# Side-chain choices in a minibinder against a DUF1269 protein

Our target was a DUF1269 domain-containing family protein.

Target sequence: MSPFTYGPVELHLVGFGTGDPDPQAVGALRELVDSSLLRLLDLVVVSRSESGELTTQEPGEGPQDWGLGDLEPAETGLTGDEDIEELAASLEPGTSGLVVAFELVYARTLAQRLAAAGGSVLRTERIPAPVVNELLDAAAKE

Starting minibinder: QLREIVEFMAENLREAAPLVDHHPAPLELIVLIDMRDLVAEAYEELPGRASEETRRAAERLIAEYDYYIARLEAILRQ

Here is the predicted structure of the unmutated complex.
């Protein structure tokens, strides 16, 4: 495999209660990915039952199609069950949310341009490169 | 160089700015703030070889990011 540099990755939970995901949030995600500011790595719908049981599904698999199924995550399955449970700890019983994993392309590209010019790393990212590499290596196991 | 950072991050703002009105959402705020902070870090961390013109351009760019951040915050508060 050719050397591959991963940029910073963020994991976010976006709660949407008992209704549908906010169309503005879906549209923002689509346009940020389309503009190449972000690279979508993984997308998981999570639901917490009224008794507290957590379930997960891929977009477009459930009885509702929120228009998320045509988003094509680059590393489907990257977000492990333990990470999902930690993020969803604040999810209220009877509500649902969306776990989004994305790469900060603007930060990766900036770091690459600075390295080409002899510069240095500007800042510590929220998910450091060693953490990102560990997550991606675990997902790519053969 | 600060100049290359300013030019690149200005391009990114041009991509992100229309989303503030089209699809206002917390995700855009996260991205705008992070990009703004990258410019601000570069402005503060890089050696003083940057021209005065480049420094002013960086300051103007940071102010542009702050404008869109504040605008998006106001929209989301509604």

Every structure and every change in binding that we will discuss was predicted by computation, and none was measured.

## The two binder helices

Let us begin with E4V/L38E. Binder E4 only grazed target A117, while binder L38 lay against target Y106, A107, L110 and R123. Computed binding went down sharply, and the starting design remained the current lead. No reliable pose emerged. A charge in that largely nonpolar patch was the likely cause, although the two substitutions were not separated.

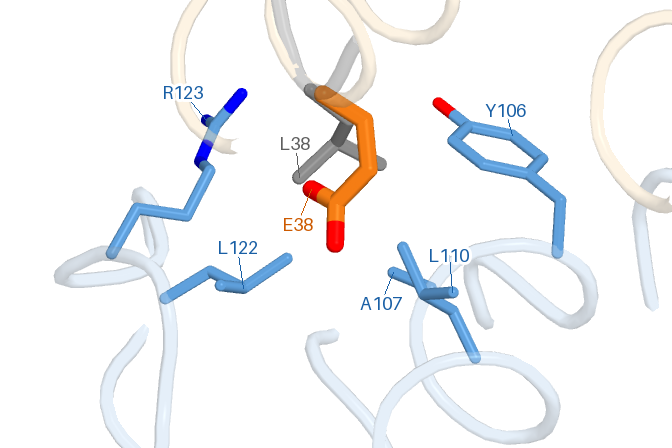
L38E laid onto the earlier pose near target Y106, A107 and L110, with the old side chain gray, the new one orange and target residues blue. Throughout, dashed lines are the polar contacts of just the one model drawn; only those that persist from model to model count as bonds in the text.

In E15K/E45Q, the first glutamate had rested on target S35, and the second had no lasting contact. Predicted binding was stronger, and this variant became the current lead. K15 hydrogen-bonded to the backbone of target S35 and reached L37, while Q45 met target L122. Contacts also shifted elsewhere, and either substitution could have been responsible.

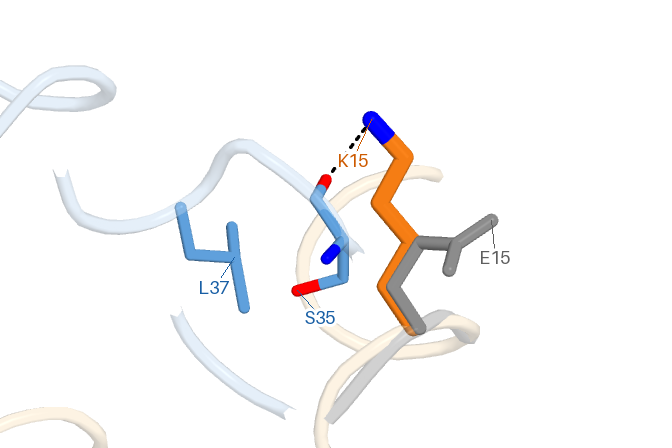
E15K beside target S35 and L37, with the old binder laid onto the new pose.

Next came E28V, at a second-helix glutamate that leaned on target A28. The calculation favored it, and it joined the current lead. Valine only brushed A28, so added contact did not explain the gain. Perhaps it helped to remove a charge from beside a nonpolar surface.

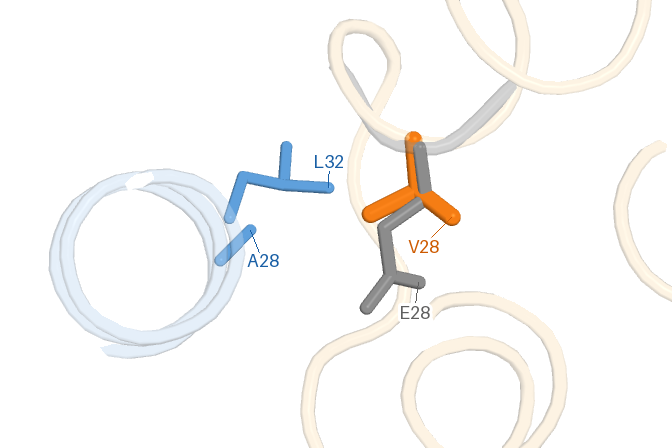
E28V with target A28 and L32.

What about N12H/E41Q? Binder N12 sat against target L37, and binder E41 against target L122. Predicted binding was far weaker, and the pair was dropped. The histidine kept L37 and added target Y106, while Q41 lost steady contact. The ring may have fitted poorly where a small amide had been, but we cannot divide the blame.

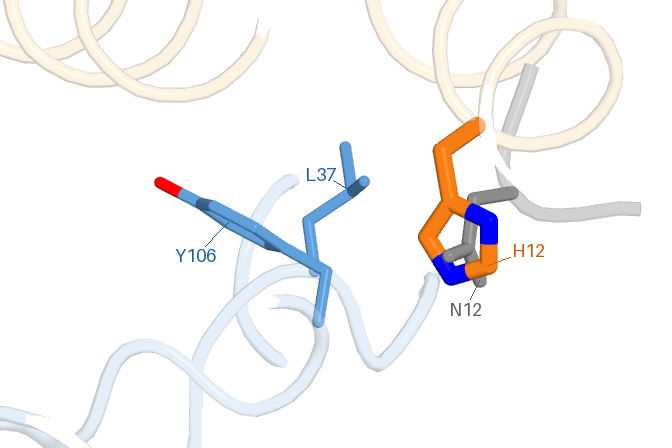
N12H with target L37 and Y106.

F8Y added a hydroxyl to a first-helix ring lying on target T109 and R113. Computed binding hardly moved, so F8 stayed. Tyrosine kept both contacts, touched target Y106 and hydrogen-bonded to T109. That bond may only have repaid the cost of taking the hydroxyl out of water.

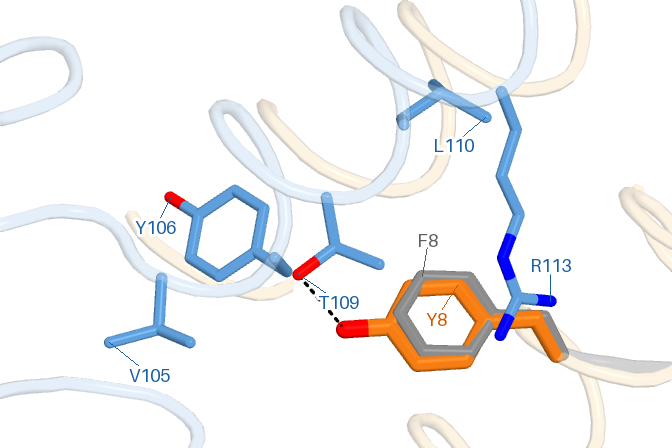
F8Y with target Y106, T109 and R113.

Farther along that helix, A16I enlarged an alanine that just reached target L37. The substitution was predicted to be harmless, but was not kept. Isoleucine pressed against target L32 and L37, while binder V31 lost its contact with L32, so one contact may simply have replaced another.

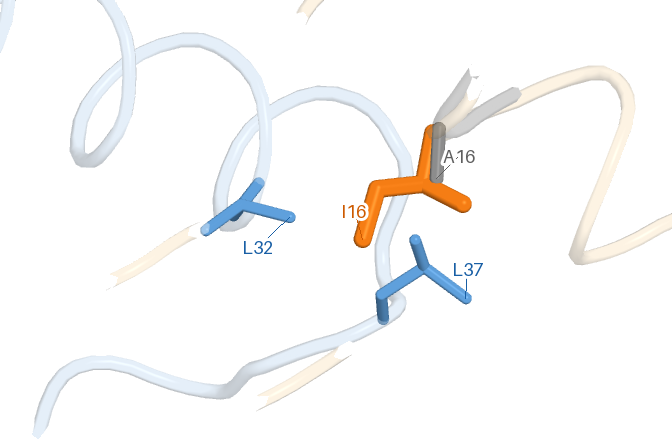
A16I with target L32 and L37.

## The second helix and its flanking loops

Now consider E41A/L46R. Binder E41 touched target L122, and L46, in the loop after the second helix, touched target L114 and A117. The calculation was indifferent, and the current lead stood. Neither new residue held a steady contact, which suggested that these outlying interactions contributed little.

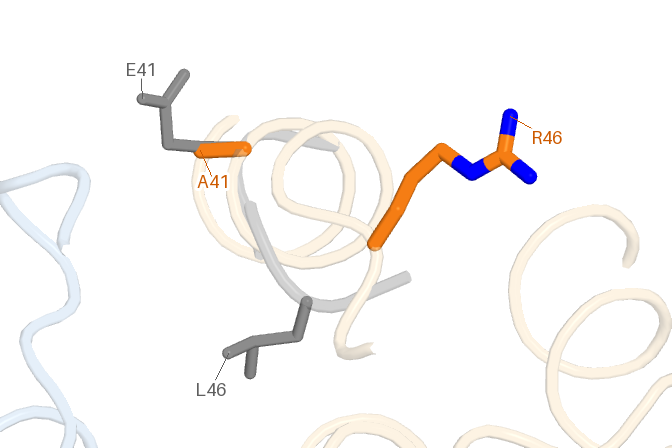
E41A/L46R, with the old binder laid onto the new pose and no target residue near enough to draw.

V31F put a ring where valine nestled among target L32, L38 and Y106. Computed binding went down, and valine stayed. Phenylalanine retained those neighbors and added target F102 and L104. Notice that more contact did not mean a better fit: the ring probably crowded a site suited to something smaller.

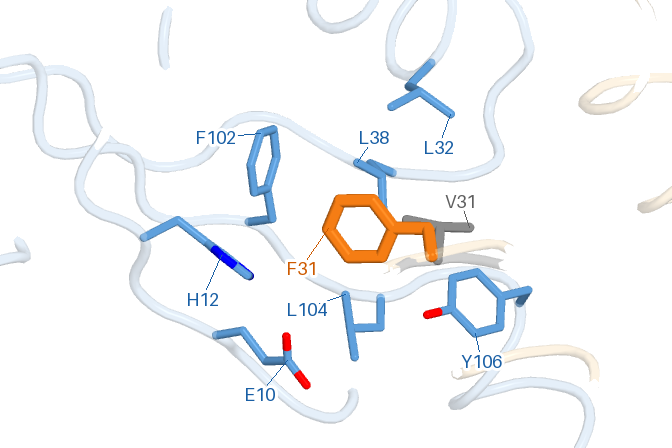
V31F among target L32, L38, F102, L104 and Y106.

With E4Q/L46F, we had a glutamate skimming target R113 and, again, the leucine on target L114 and A117. Predicted binding was about the same, and neither substitution was adopted. Q4 still skimmed R113, F46 kept L114, and binder E41 slipped off target L122. This edge of the interface again seemed tolerant.

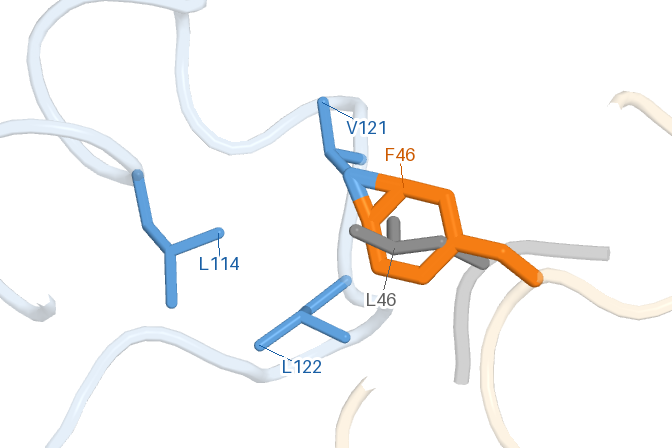
L46F near target L114, V121 and L122, with the old binder laid onto the new pose.

P24N/L38K changed a loop proline in faint contact with target Q24, along with the leucine on target Y106, A107 and L110. The calculation strongly disfavored this variant, and it was set aside with no dependable pose. Both charges at binder position 38 had now accompanied large losses, suggesting a need for a nonpolar residue, though losing the rigid proline could also have mattered.

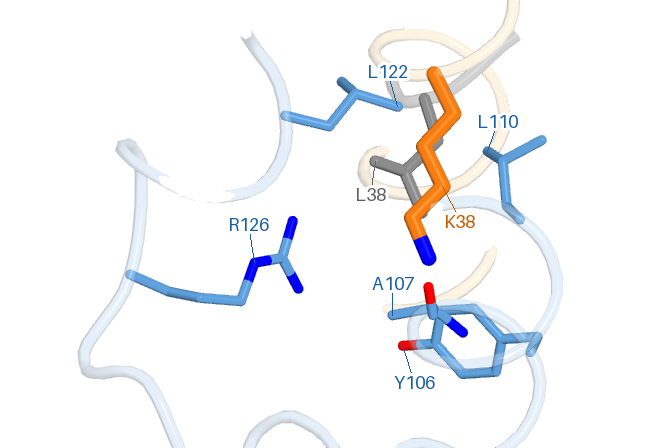
L38K laid onto the earlier pose near target Y106, A107 and L110.

## The first helix and the connecting loop

K15V replaced the lysine that touched target S35 and L37 and hydrogen-bonded to the S35 backbone. Computed binding held level, and K15 remained. Valine kept only L37, so the hydrogen bond appeared dispensable. The earlier gain from E15K/E45Q may therefore have come from removing E15, or from the change at position 45.

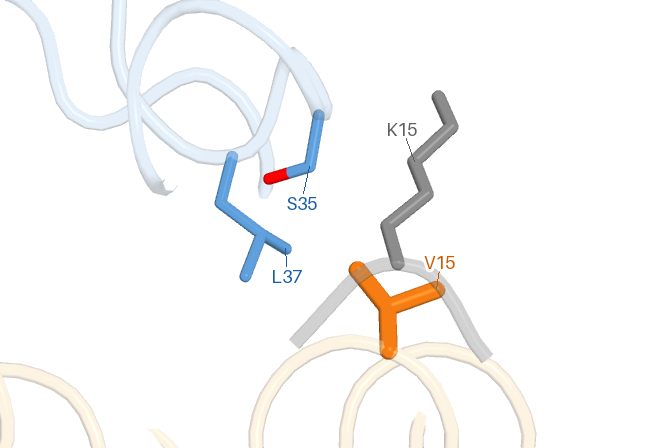
K15V with target S35 and L37.

In A16R/H23N, the alanine had lightly touched target L37, while the loop histidine had hydrogen-bonded to target Q24 and covered G27 and A28. The pair was predicted to be very harmful and was discarded. Without a trustworthy pose, we could suspect either a bulky charge at position 16 or the loss of the histidine's contacts.

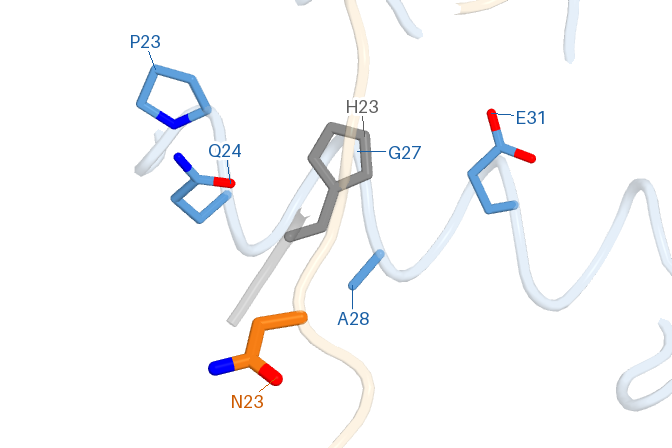
H23N laid onto the earlier pose near target Q24, G27 and A28.

At the binder's N-terminus, Q1G removed a side chain that scarcely met target A117. Predicted binding was essentially unchanged, and Q1 stayed. Glycine was just as marginal a neighbor, and binder L46 lost target L114. The terminal side chain apparently did little.

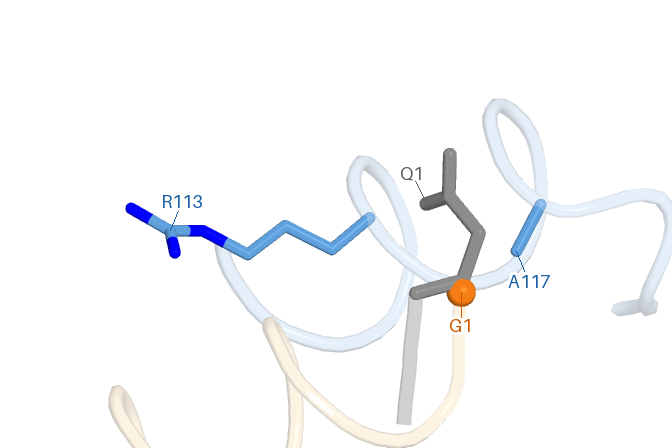
Q1G with target R113 and A117.

A16K then changed only the alanine at the fringe of target L37. Computed binding went down steeply, so alanine was retained. No credible pose was found. Since isoleucine had been tolerated, the likely trouble was a long, charged side chain beside target L32 and L37, which could also explain A16R/H23N.

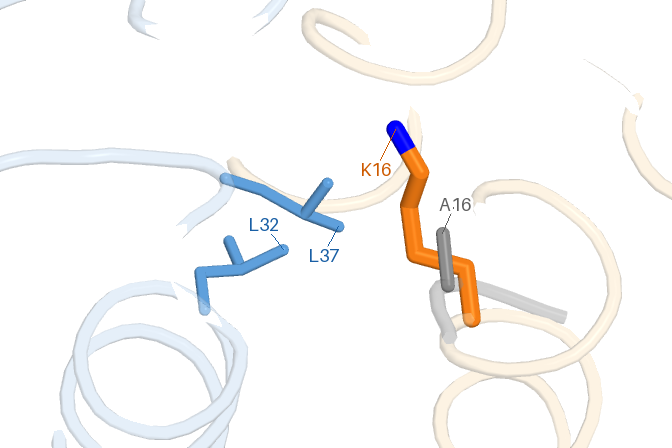
A16K with target L32 and L37.

## Across the binding face

L38F offered target Y106, A107 and L110 an aromatic ring in place of the leucine they had touched. Predicted binding was weaker, and leucine stayed. Phenylalanine reached the same residues, but the pose shifted: binder D34 lost its hydrogen bond to target Y106, binder V31 lost Y106, and binder I5 lost target L114. Shape seemed to matter here as well as hydrophobicity.

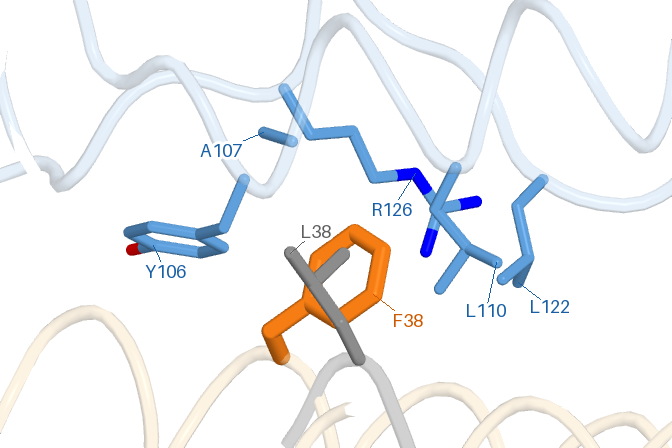
L38F with target Y106, A107 and L110.

I5W/F8E altered two first-helix neighbors, I5 on target L110 and L114, and F8 on target T109 and R113. This variant was disfavored and went no further. W5 kept only L110, while E8 formed a salt bridge with R113. The ion pair apparently could not offset the lost packing, though neither substitution was tested alone.

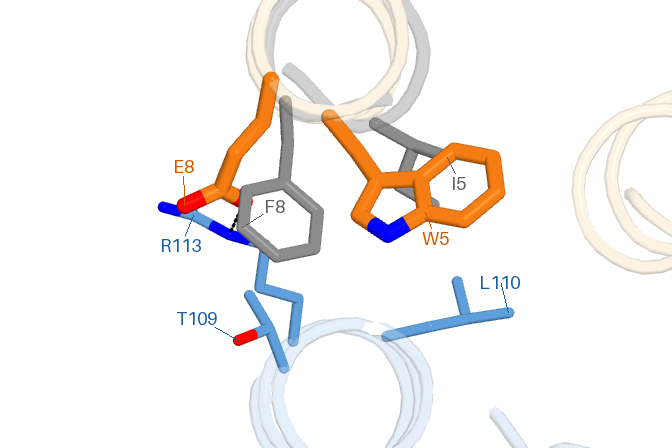
I5W/F8E near target T109, L110 and R113, with the old binder laid onto the new pose.

Q1G/H23Y revisited the glutamine grazing target A117 and the histidine that bonded to target Q24 and lay over G27 and A28. The calculation showed no real preference, leaving the current lead in place. Glycine still grazed A117, and tyrosine gave up the hydrogen bond but covered target G27, A28 and E31. A ring against this helix may have been enough.

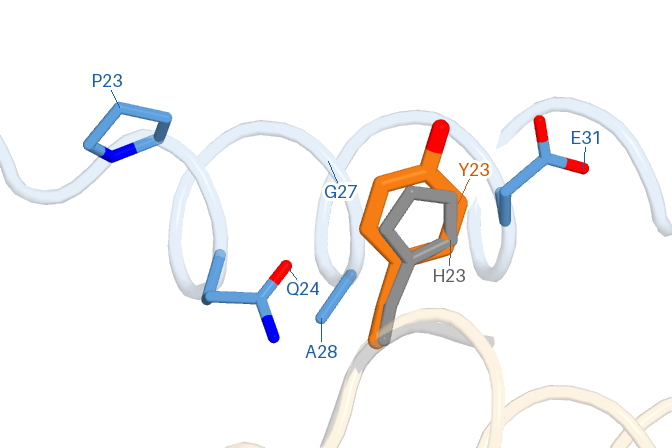
H23Y near target Q24, G27, A28 and E31, with the old binder laid onto the new pose.

I30F enlarged a second-helix residue that only just reached target H12. Computed binding went up, and the substitution was kept. Phenylalanine settled against target E10 and H12, probably because its broad ring covered strand surface that isoleucine could not.

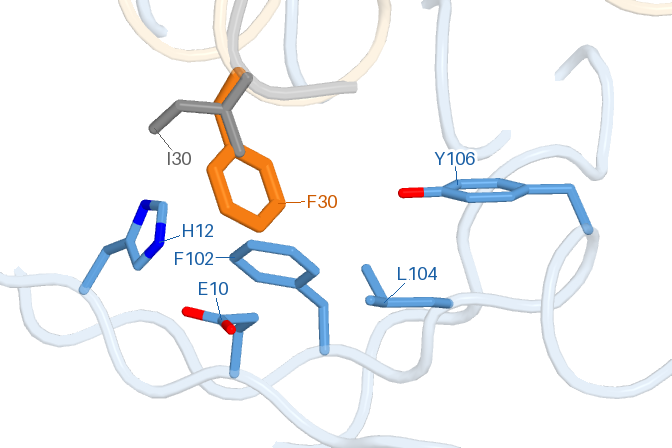
I30F with target E10, H12, F102, L104 and Y106.

## The whole interface

The best design overall carried E15K/E28V/I30F/E45Q. Its interface was confidently modelled, and its predicted binding was far stronger than that of the start.

Final sequence: QLREIVEFMAENLRKAAPLVDHHPAPLVLFVLIDMRDLVAEAYEQLPGRASEETRRAAERLIAEYDYYIARLEAILRQ

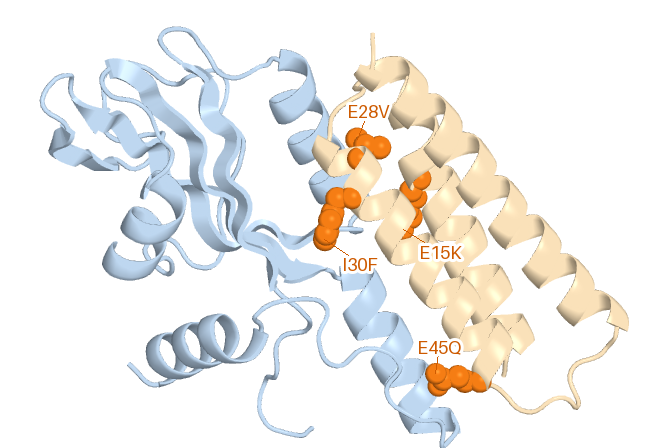
The final complex, with the target pale blue, the binder pale orange and side chains that differ from the start as orange spheres.

So what did this target want? The predictions favored a closely fitted nonpolar core, with leucine at binder position 38 and compact valine at 31. Binder L27, M35 and D34, the last bonding to target Y106 and R123, completed that core but were never varied. Around it, they favored an aromatic ring at binder position 30 and valine over glutamate at 28. They supported keeping I5 and N12, rings at 8 and 23, and a nonpolar residue at 16, although the evidence for keeping the first four came from paired substitutions. Binder positions 1, 15 and 46 were forgiving.

The changes to avoid, by these predictions, were a long positive side chain at 16, probably either charge at 38, and phenylalanine at 31 or 38, where smaller side chains already seemed to fit.